Student: The target is the acyl carrier protein from Curvibacter, and the binder is a nanobody. Both are numbered sequentially along the chain.
Target sequence: MNIEHQVQQILIDKFHVDRALIQPGATLQDLGLDSLSLMEFVFALEDAFTVRIPEERVESARERLTLEELCSIIREHVGQHSAA
Starting nanobody: QVQLVESGGGSVQAGGSLRLSCAASGSISSFNIVGWFRQAPGKEREGVAALDTADGNTYYANSVKGRFTVSLDNAKNTVYLQMNSLKPEDTALYYCAALRMWRLSSGRPQVRLYWGQGTQVTVSA

Backbone model:
Amino acid sequence: MNIEHQVQQILIDKFHVDRALIQPGATLQDLGLDSLSLMEFVFALEDAFTVRIPEERVESARERLTLEELCSIIREHVGQHSAA
Amino acid sequence: QVQLVESGGGSVQAGGSLRLSCAASGSISSFNIVGWFRQAPGKEREGVAALDTADGNTYYANSVKGRFTVSLDNAKNTVYLQMNSLKPEDTALYYCAALRMWRLSSGRPQVRLYWGQGTQVTVSA
Repeated sequence: MNIEHQVQQILIDKFHVDRALIQPGATLQDLGLDSLSLMEFVFALEDAFTVRIPEERVESARERLTLEELCSIIREHVGQHSAA
Repeated sequence: QVQLVESGGGSVQAGGSLRLSCAASGSISSFNIVGWFRQAPGKEREGVAALDTADGNTYYANSVKGRFTVSLDNAKNTVYLQMNSLKPEDTALYYCAALRMWRLSSGRPQVRLYWGQGTQVTVSA
């Protein structure tokens, strides 16, 4: 499963993000998503990958994540789900 | 564990108004975005409204623009959805939602979308 490719396809197909904006180092805000669309995007990813993200201790807040970082989070939890 | 608890749902005639509330157990200002989704019977859950906690900007689905207003009261740790000019197609289970992006002490990035249990809104013709 190529998570990066699937995430890119979701951005293009469901959120109509310009392909030129889709770069690993782009922040999620750089993709042109407003806050509602960003919440919808995260929801769509959780649904598409059936991921279970455990609650972890919050040490800082309101960070900005890159697309590459988001894909890394998904990959980590999809692997944990598959190993179960 | 963050908990989001919705209230304020109910039945109303078309053209009426309702105000939904969502109380958070943790500091709501620690979330990047707070907002509302809804799910009508037989439909996928969809975004309704969102508020960016850093700048206070609000965003709405096209179907609710001009009728719904999302707001945040930091002192009460509560998110609101004011719903005016309600239509039968607004009938749905409404969920409070919050998005948090953070980093662990190791520097590892984290993201989580939190959900309430939902409050039913029913709009009759």

Tutor: The structures and outcomes here are all computed: each effect is read from how a structure prediction model scores the interface, and no experiment has confirmed any of them.

Student: The first round makes one change to the starting design, Trp102His, in the CDR3 loop. What happens?

Tutor: Predicted affinity decreases, so Trp102 stays. Its side chain hydrogen-bonds to the backbone of target Arg57 and lies against target Val58. His102 loses both and rests on target Ser60 instead. The smaller ring probably can't cover the same ground, and some neighbouring hydrogen bonds to the target disappear too.

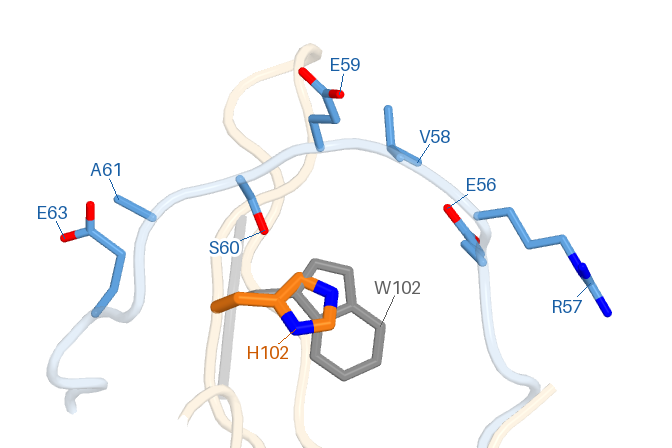
Close-up of Trp102His (old side chain gray, new one orange, target residues blue), with target Glu56, Arg57, Val58 and Ser60 among those drawn. The close-ups each come from a single predicted structure, whose polar contacts are dashed; the description keeps to bonds found in a majority of the models.

Student: The next round pairs Thr53Asp in CDR2 with Tyr114Asn in CDR3. How does the pair do?

Tutor: It is expected to be a weaker binder, and neither change is kept. Thr53 hydrogen-bonds to target Arg62, and Asp53 replaces that with a salt bridge to the same residue, a sensible match of opposite charges. Tyr114, however, hydrogen-bonds to and packs against target Glu55, while Asn114 has no lasting contact. The new salt bridge seemingly doesn't make up for what is lost, though the round can't say which change does the harm.

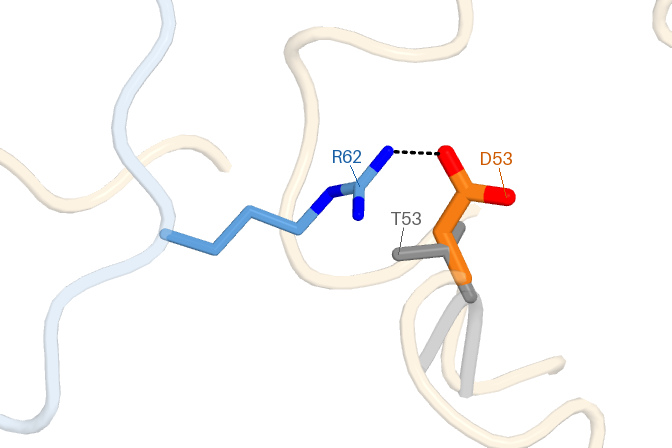
Close-up of Thr53Asp, from the pair Thr53Asp + Tyr114Asn, with target Arg62.

Student: What about Leu104Val, also in CDR3?

Tutor: Predicted affinity is higher, and Val104 is carried forward. Leu104 packs against target Glu56, whereas Val104 only grazes Glu56, Arg57 and Glu59. The gain shows up next door: the backbone of binder Arg103 now pairs with the backbone of target Glu59 and Ser60. Perhaps the smaller side chain makes room for that pairing.

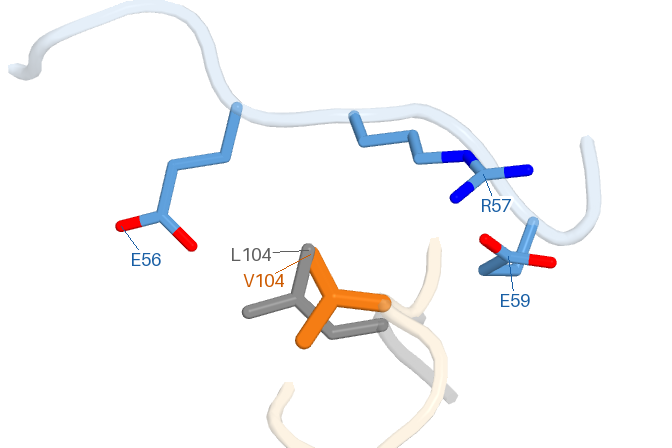
Close-up of Leu104Val, with target Glu56, Arg57 and Glu59.

Student: With Val104 in place, the neighbouring residue is changed: Ser105Val. Does that help?

Tutor: No, the modelled binding gets weaker, and Ser105 remains. Both side chains pack against target Glu59, so the direct contact hardly differs. Binder Val111 loses its contact with target Val42, but that explains the drop only in part. A greasy side chain may simply suit a spot beside an acid less well than a small polar one.

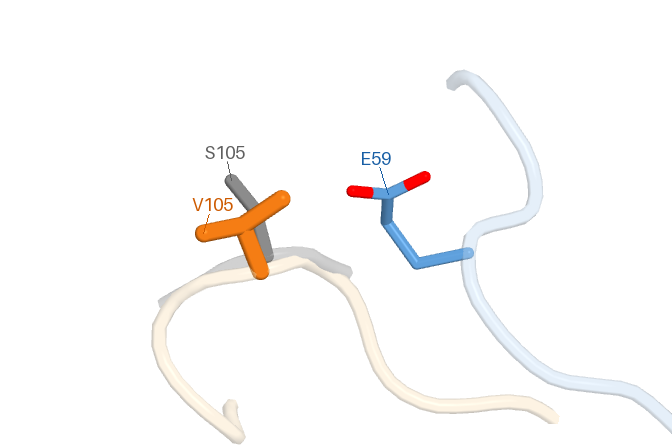
Close-up of Ser105Val, with target Glu59.

Student: Now two changes far apart, Ala50Ser in CDR2 + Arg108Val in CDR3. What is the result?

Tutor: Predicted affinity is much lower, and the best design so far stands. Ser50 keeps Ala50's contacts with target Ser35 and Leu36 and adds hydrogen bonds to both. Arg108 makes salt bridges with target Glu56 and Glu76, and Val108 makes no lasting contact at all. Losing a positive charge that faces two acids is the likelier cause, but the changes came together, so that is unproven.

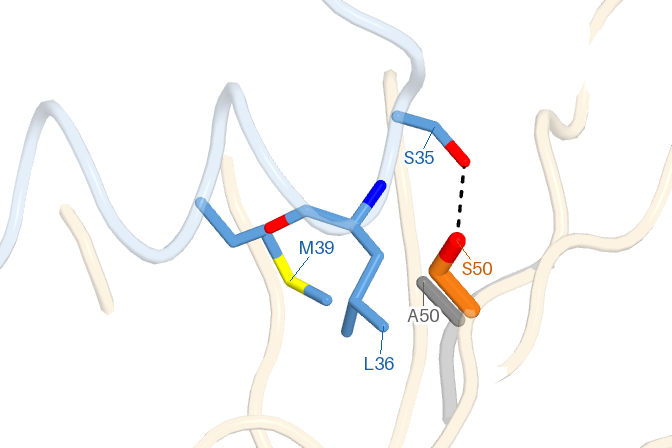
Close-up of Ala50Ser, from the pair Ala50Ser + Arg108Val, with target Ser35, Leu36 and Met39.

Student: And Ile33Pro in CDR1 + Tyr114Ile in CDR3?

Tutor: This pair is also expected to be a much weaker binder, and it is dropped. Ile33 packs against target Ser35, Leu38 and Met39; Pro33 no longer reaches Leu38. Tyr114 packs against target Glu55, and Ile114 does not. Binder Asn32, beside the proline, loses its hydrogen bond to the backbone of target Glu63. Proline's rigidity may disturb CDR1, but the two effects can't be separated.

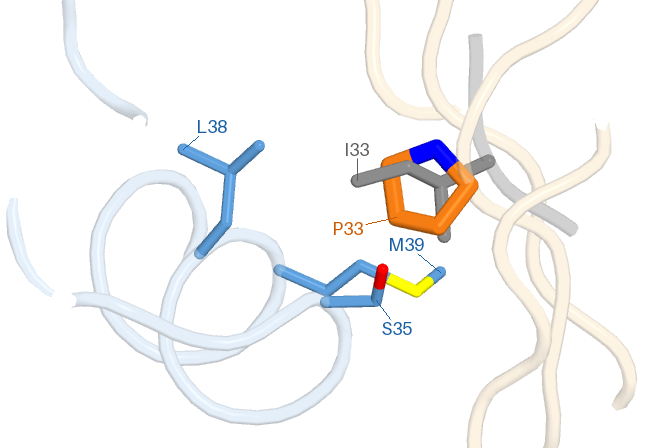
Close-up of Ile33Pro, from the pair Ile33Pro + Tyr114Ile, with target Ser35, Leu38 and Met39.

Student: Position 108 comes up again, with Arg108Ile + Tyr114Phe. Where does this one land?

Tutor: Lower in predicted affinity, so Arg108 and Tyr114 both stay. Ile108 loses the salt bridges to target Glu56 and Glu76, and Phe114 loses the packing on target Glu55. As with Arg108Val, an uncharged side chain can't pair with those acids. That fits the drop, although Tyr114Phe may share the blame.

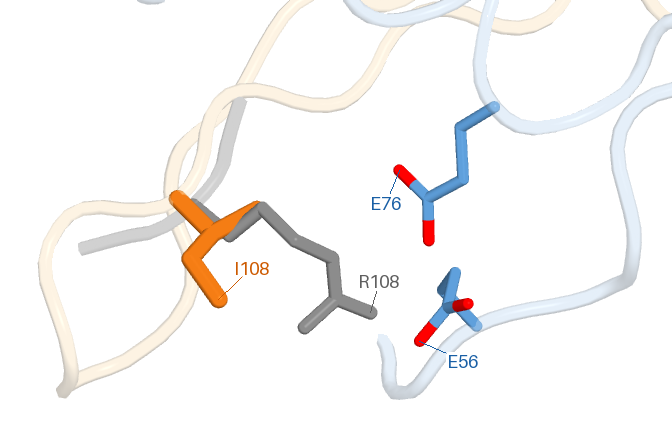
Close-up of Arg108Ile, from the pair Arg108Ile + Tyr114Phe, with target Glu56 and Glu76.

Student: Then Val104Thr + Val111Ile, both in CDR3. Better or worse?

Tutor: Worse: the pair is predicted to bind more weakly, and both valines remain. Thr104 grazes the same three target residues as Val104. Ile111 keeps Val111's contacts with target Val42 and Ile73 and adds Leu70. Several hydrogen bonds even appear nearby, so the contacts don't explain the loss.

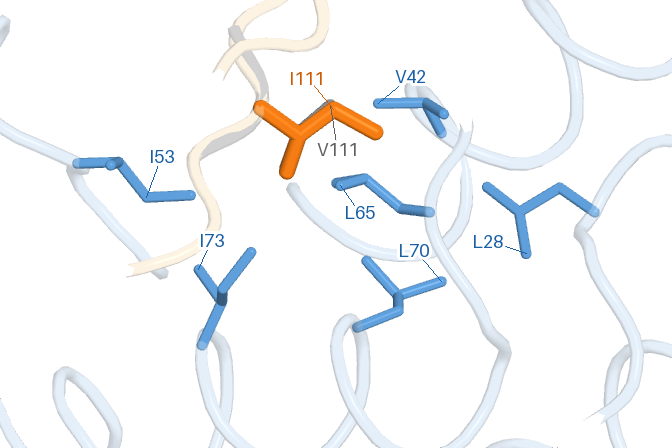
Close-up of Val111Ile, from the pair Val104Thr + Val111Ile, with target Val42, Leu65, Leu70 and Ile73 among those drawn.

Student: Ala97Trp puts a large ring near the base of CDR3. Does the extra surface pay off?

Tutor: It doesn't; predicted affinity falls, and Ala97 is kept. Ala97 just grazes target Met39, while Trp97 packs against Met39, Glu40 and Phe43. Yet binder Phe37 loses its own contacts with Met39 and Glu40. The bulky newcomer probably displaces a neighbour that was already doing that job.

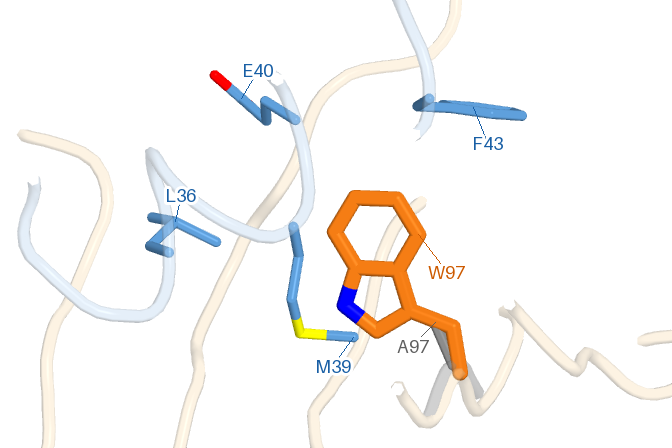
Close-up of Ala97Trp, with target Leu36, Met39, Glu40 and Phe43.

Student: Val111Ile now gets a round to itself. What does it do alone?

Tutor: Essentially nothing: predicted affinity is about the same, and Val111 stays. Ile111 again adds target Leu70 to Val42 and Ile73, but the extra nonpolar contact brings no clear gain. This does shed light on the earlier pair. With Val111Ile neutral by itself, suspicion falls on Val104Thr, perhaps because threonine is more polar.

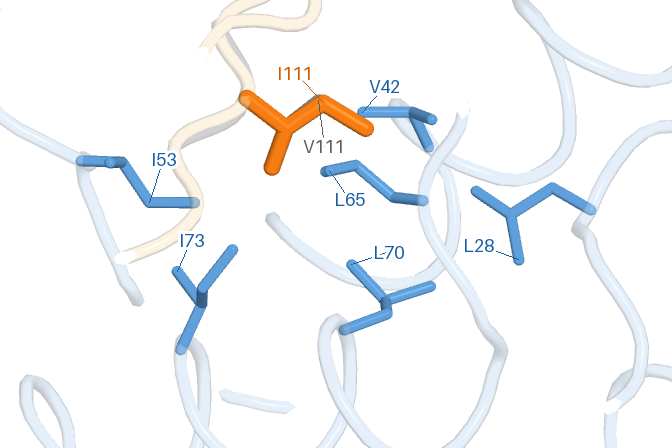
Close-up of Val111Ile, with target Val42, Leu65, Leu70 and Ile73 among those drawn.

Student: Next door, Gln110Gly removes a whole side chain. What does that cost?

Tutor: Nothing, by this prediction: the design is expected to be a stronger binder, and Gly110 is carried forward. Gln110 packs against target Glu56, and Gly110 merely grazes Leu65 and Ile73. Meanwhile the side chain of binder Trp102 picks up a hydrogen bond to Glu56. Contacts are lost as well, including a salt bridge from binder Arg100 to target Glu55. Possibly the missing side chain gives the rest of the loop room to settle.

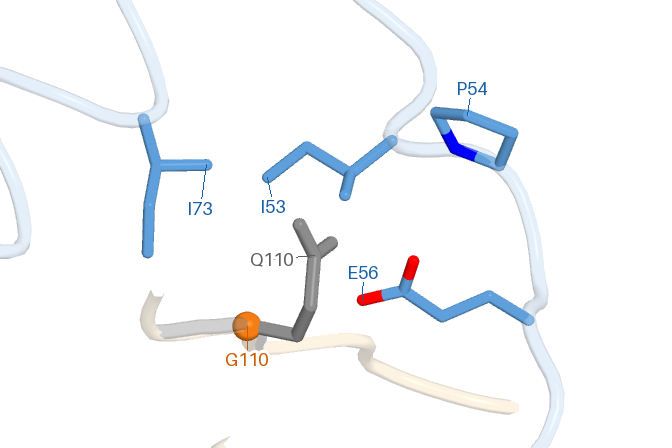
Close-up of Gln110Gly, with target Ile53, Pro54, Glu56 and Ile73.

Student: Tyr114 has only been changed alongside something else. What does Tyr114Ala do by itself?

Tutor: It leaves predicted affinity about where it was, so Tyr114 stays. Ala114 loses the packing on target Glu55, but binder Arg100 forms a salt bridge with that same glutamate, which may compensate. In this design, at least, the tyrosine doesn't look essential.

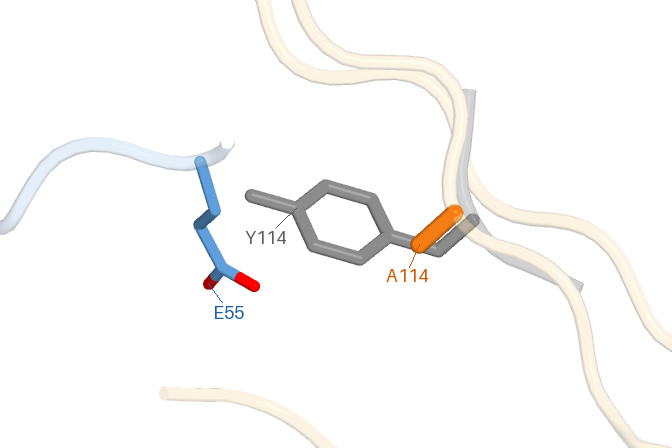
Close-up of Tyr114Ala, with target Glu55.

Student: Two familiar changes now come together, Trp102His + Val111Ile. How do they fare as a pair?

Tutor: Predicted affinity increases, and both are carried forward. In the best design so far, Trp102 hydrogen-bonds to target Glu56 and packs against Glu56 and Val58; His102 keeps all of that. Ile111 touches target Val42, Leu65, Leu70 and Ile73, where Val111 reached only Ile73. The wider nonpolar contact is a plausible source of the gain. Still, neither change helped alone in the earlier designs, so the credit belongs to the pair.

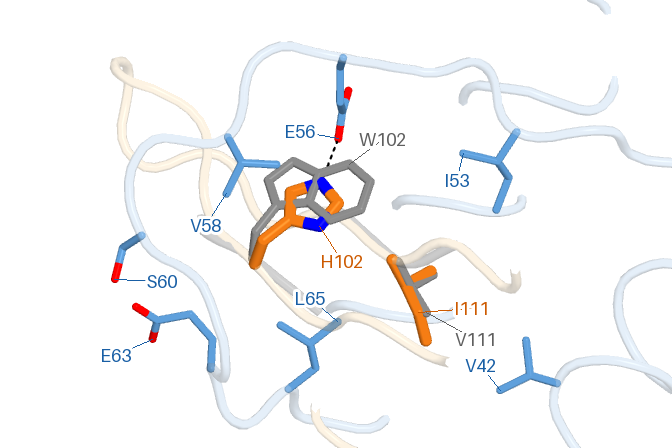
Close-up of Trp102His + Val111Ile, with target Val42, Glu56, Val58 and Leu65 among those drawn.

Student: What if a charge goes into CDR3 at position 99, with Leu99Asp?

Tutor: The predicted binding becomes far weaker, and Leu99 stays. Leu99 packs against target Leu38, Met39 and Val42, and Asp99 only grazes the last two. A negative charge is a poor fit for such a nonpolar patch, which likely accounts for much of the drop.

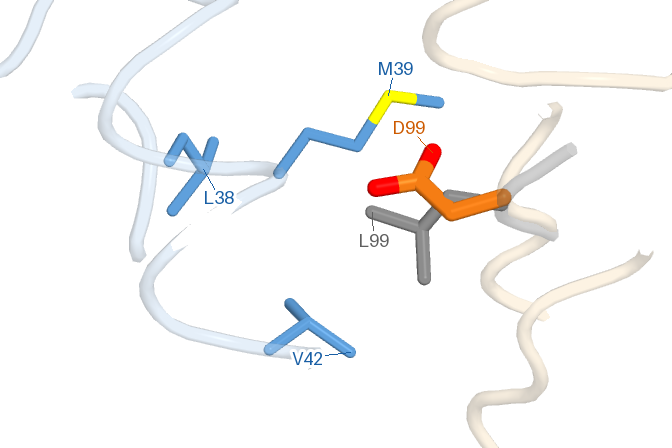
Close-up of Leu99Asp, with target Leu38, Met39 and Val42.

Student: Back in CDR2, does Thr53Trp gain anything from its size?

Tutor: Not noticeably. Predicted affinity is roughly unchanged, and Thr53 is kept. Thr53 now only grazes target Arg62, and Trp53 packs against it. But binder Arg112 loses its packing on target Pro54 and Glu55, which may cancel the benefit.

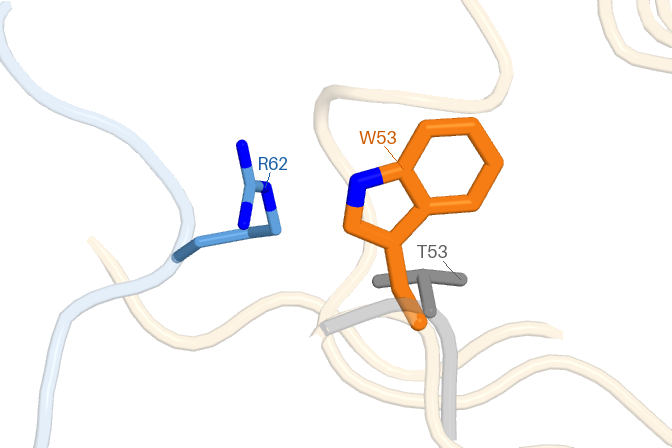
Close-up of Thr53Trp, with target Arg62.

Student: Leu113Tyr enlarges another CDR3 side chain. What follows?

Tutor: A large fall in predicted affinity, so Leu113 remains. Tyr113 looks good on its own: it keeps Leu113's packing on target Val42 and Phe43, adds Met39 and Glu46, and hydrogen-bonds to Met39's backbone. But binder Leu99 loses its contacts with target Leu38 and Met39. The larger ring probably crowds it out.

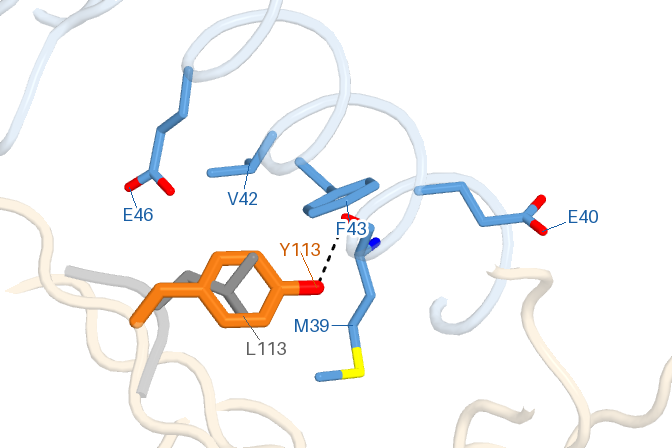
Close-up of Leu113Tyr, with target Met39, Glu40, Val42, Phe43 and Glu46.

Student: Tyr59Phe in CDR2 removes just a hydroxyl. Does it matter?

Tutor: Hardly: predicted affinity is about the same, and Tyr59 stays. Both rings pack against target Asp34 and Ser35, so the hydroxyl seems to add little here.

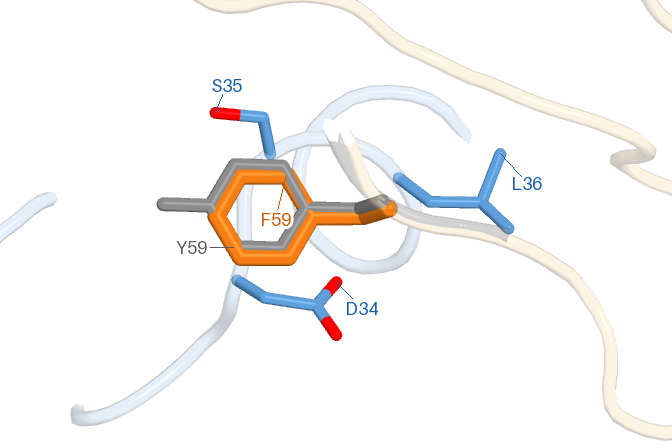
Close-up of Tyr59Phe, with target Asp34, Ser35 and Leu36.

Student: And Arg103Lys + Gly110Asp, both in CDR3?

Tutor: The pair is expected to be a much weaker binder, and neither change is kept. Arg103 makes salt bridges with target Glu63 and Glu69; Lys103 makes neither, despite carrying the same charge. Asp110 grazes much the same residues as Gly110, but it brings a negative charge to a region rich in acids. Either change could be responsible.

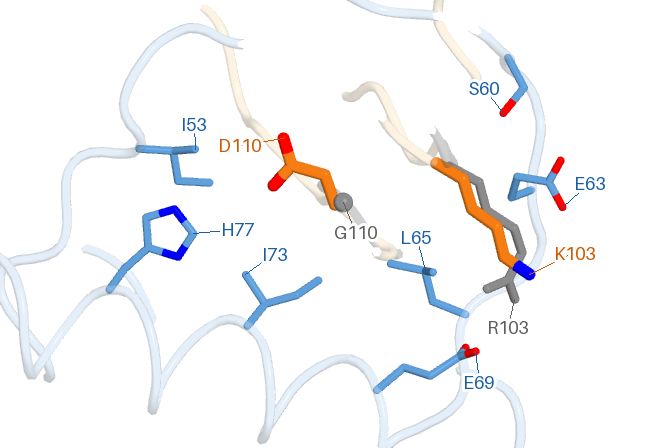
Close-up of Arg103Lys + Gly110Asp, with target Glu63, Leu65, Glu69 and Ile73 among those drawn.

Student: Which design is the best overall, then?

Tutor: The one carrying Leu104Val, Gln110Gly, Trp102His and Val111Ile. Its predicted affinity is much higher than the starting design's.
Final nanobody: QVQLVESGGGSVQAGGSLRLSCAASGSISSFNIVGWFRQAPGKEREGVAALDTADGNTYYANSVKGRFTVSLDNAKNTVYLQMNSLKPEDTALYYCAALRMHRVSSGRPGIRLYWGQGTQVTVSA

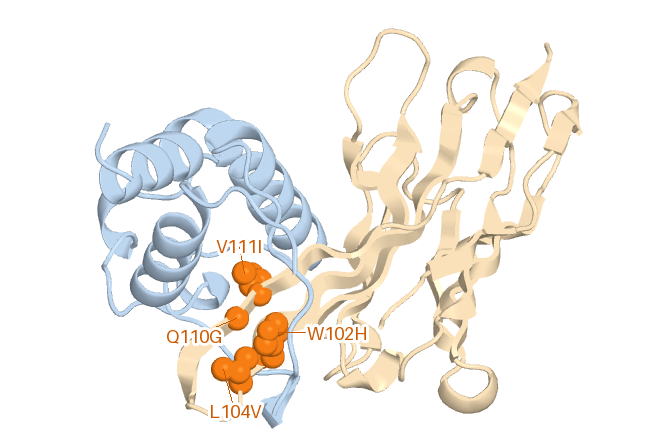
The whole final complex, target pale blue and binder pale orange, with the side chains that differ from the start shown as orange spheres.

Student: So what does this target want from a binder?

Tutor: The predictions favor a nonpolar core ringed by positive charge. Leu99 and Leu113 cover target Leu38, Met39, Val42 and Phe43, and both should stay nonpolar and no larger than leucine: a charge at 99 or a bigger ring at 113 is very costly. Ile33 serves the same patch, and proline there is suspect. Ile111 extends the core towards target Leu70 and Ile73.

Around it, Arg108 faces target Glu56 and Glu76, and Arg103 faces Glu63 and Glu69. Both are best left as arginine, though every test of them came with a second change.

Small residues suit the tight places: alanine at 97, serine at 105, valine at 104 and glycine at 110. Histidine at 102 is favored only together with Ile111 in the later design. Positions 53, 59 and 114 look more forgiving, since each accepts at least one replacement at little predicted cost.

Above all, avoid bulk that pushes a neighbour off the target, and avoid adding negative charge near its many acids or its nonpolar patch. A new contact is worth having only if the old ones survive it.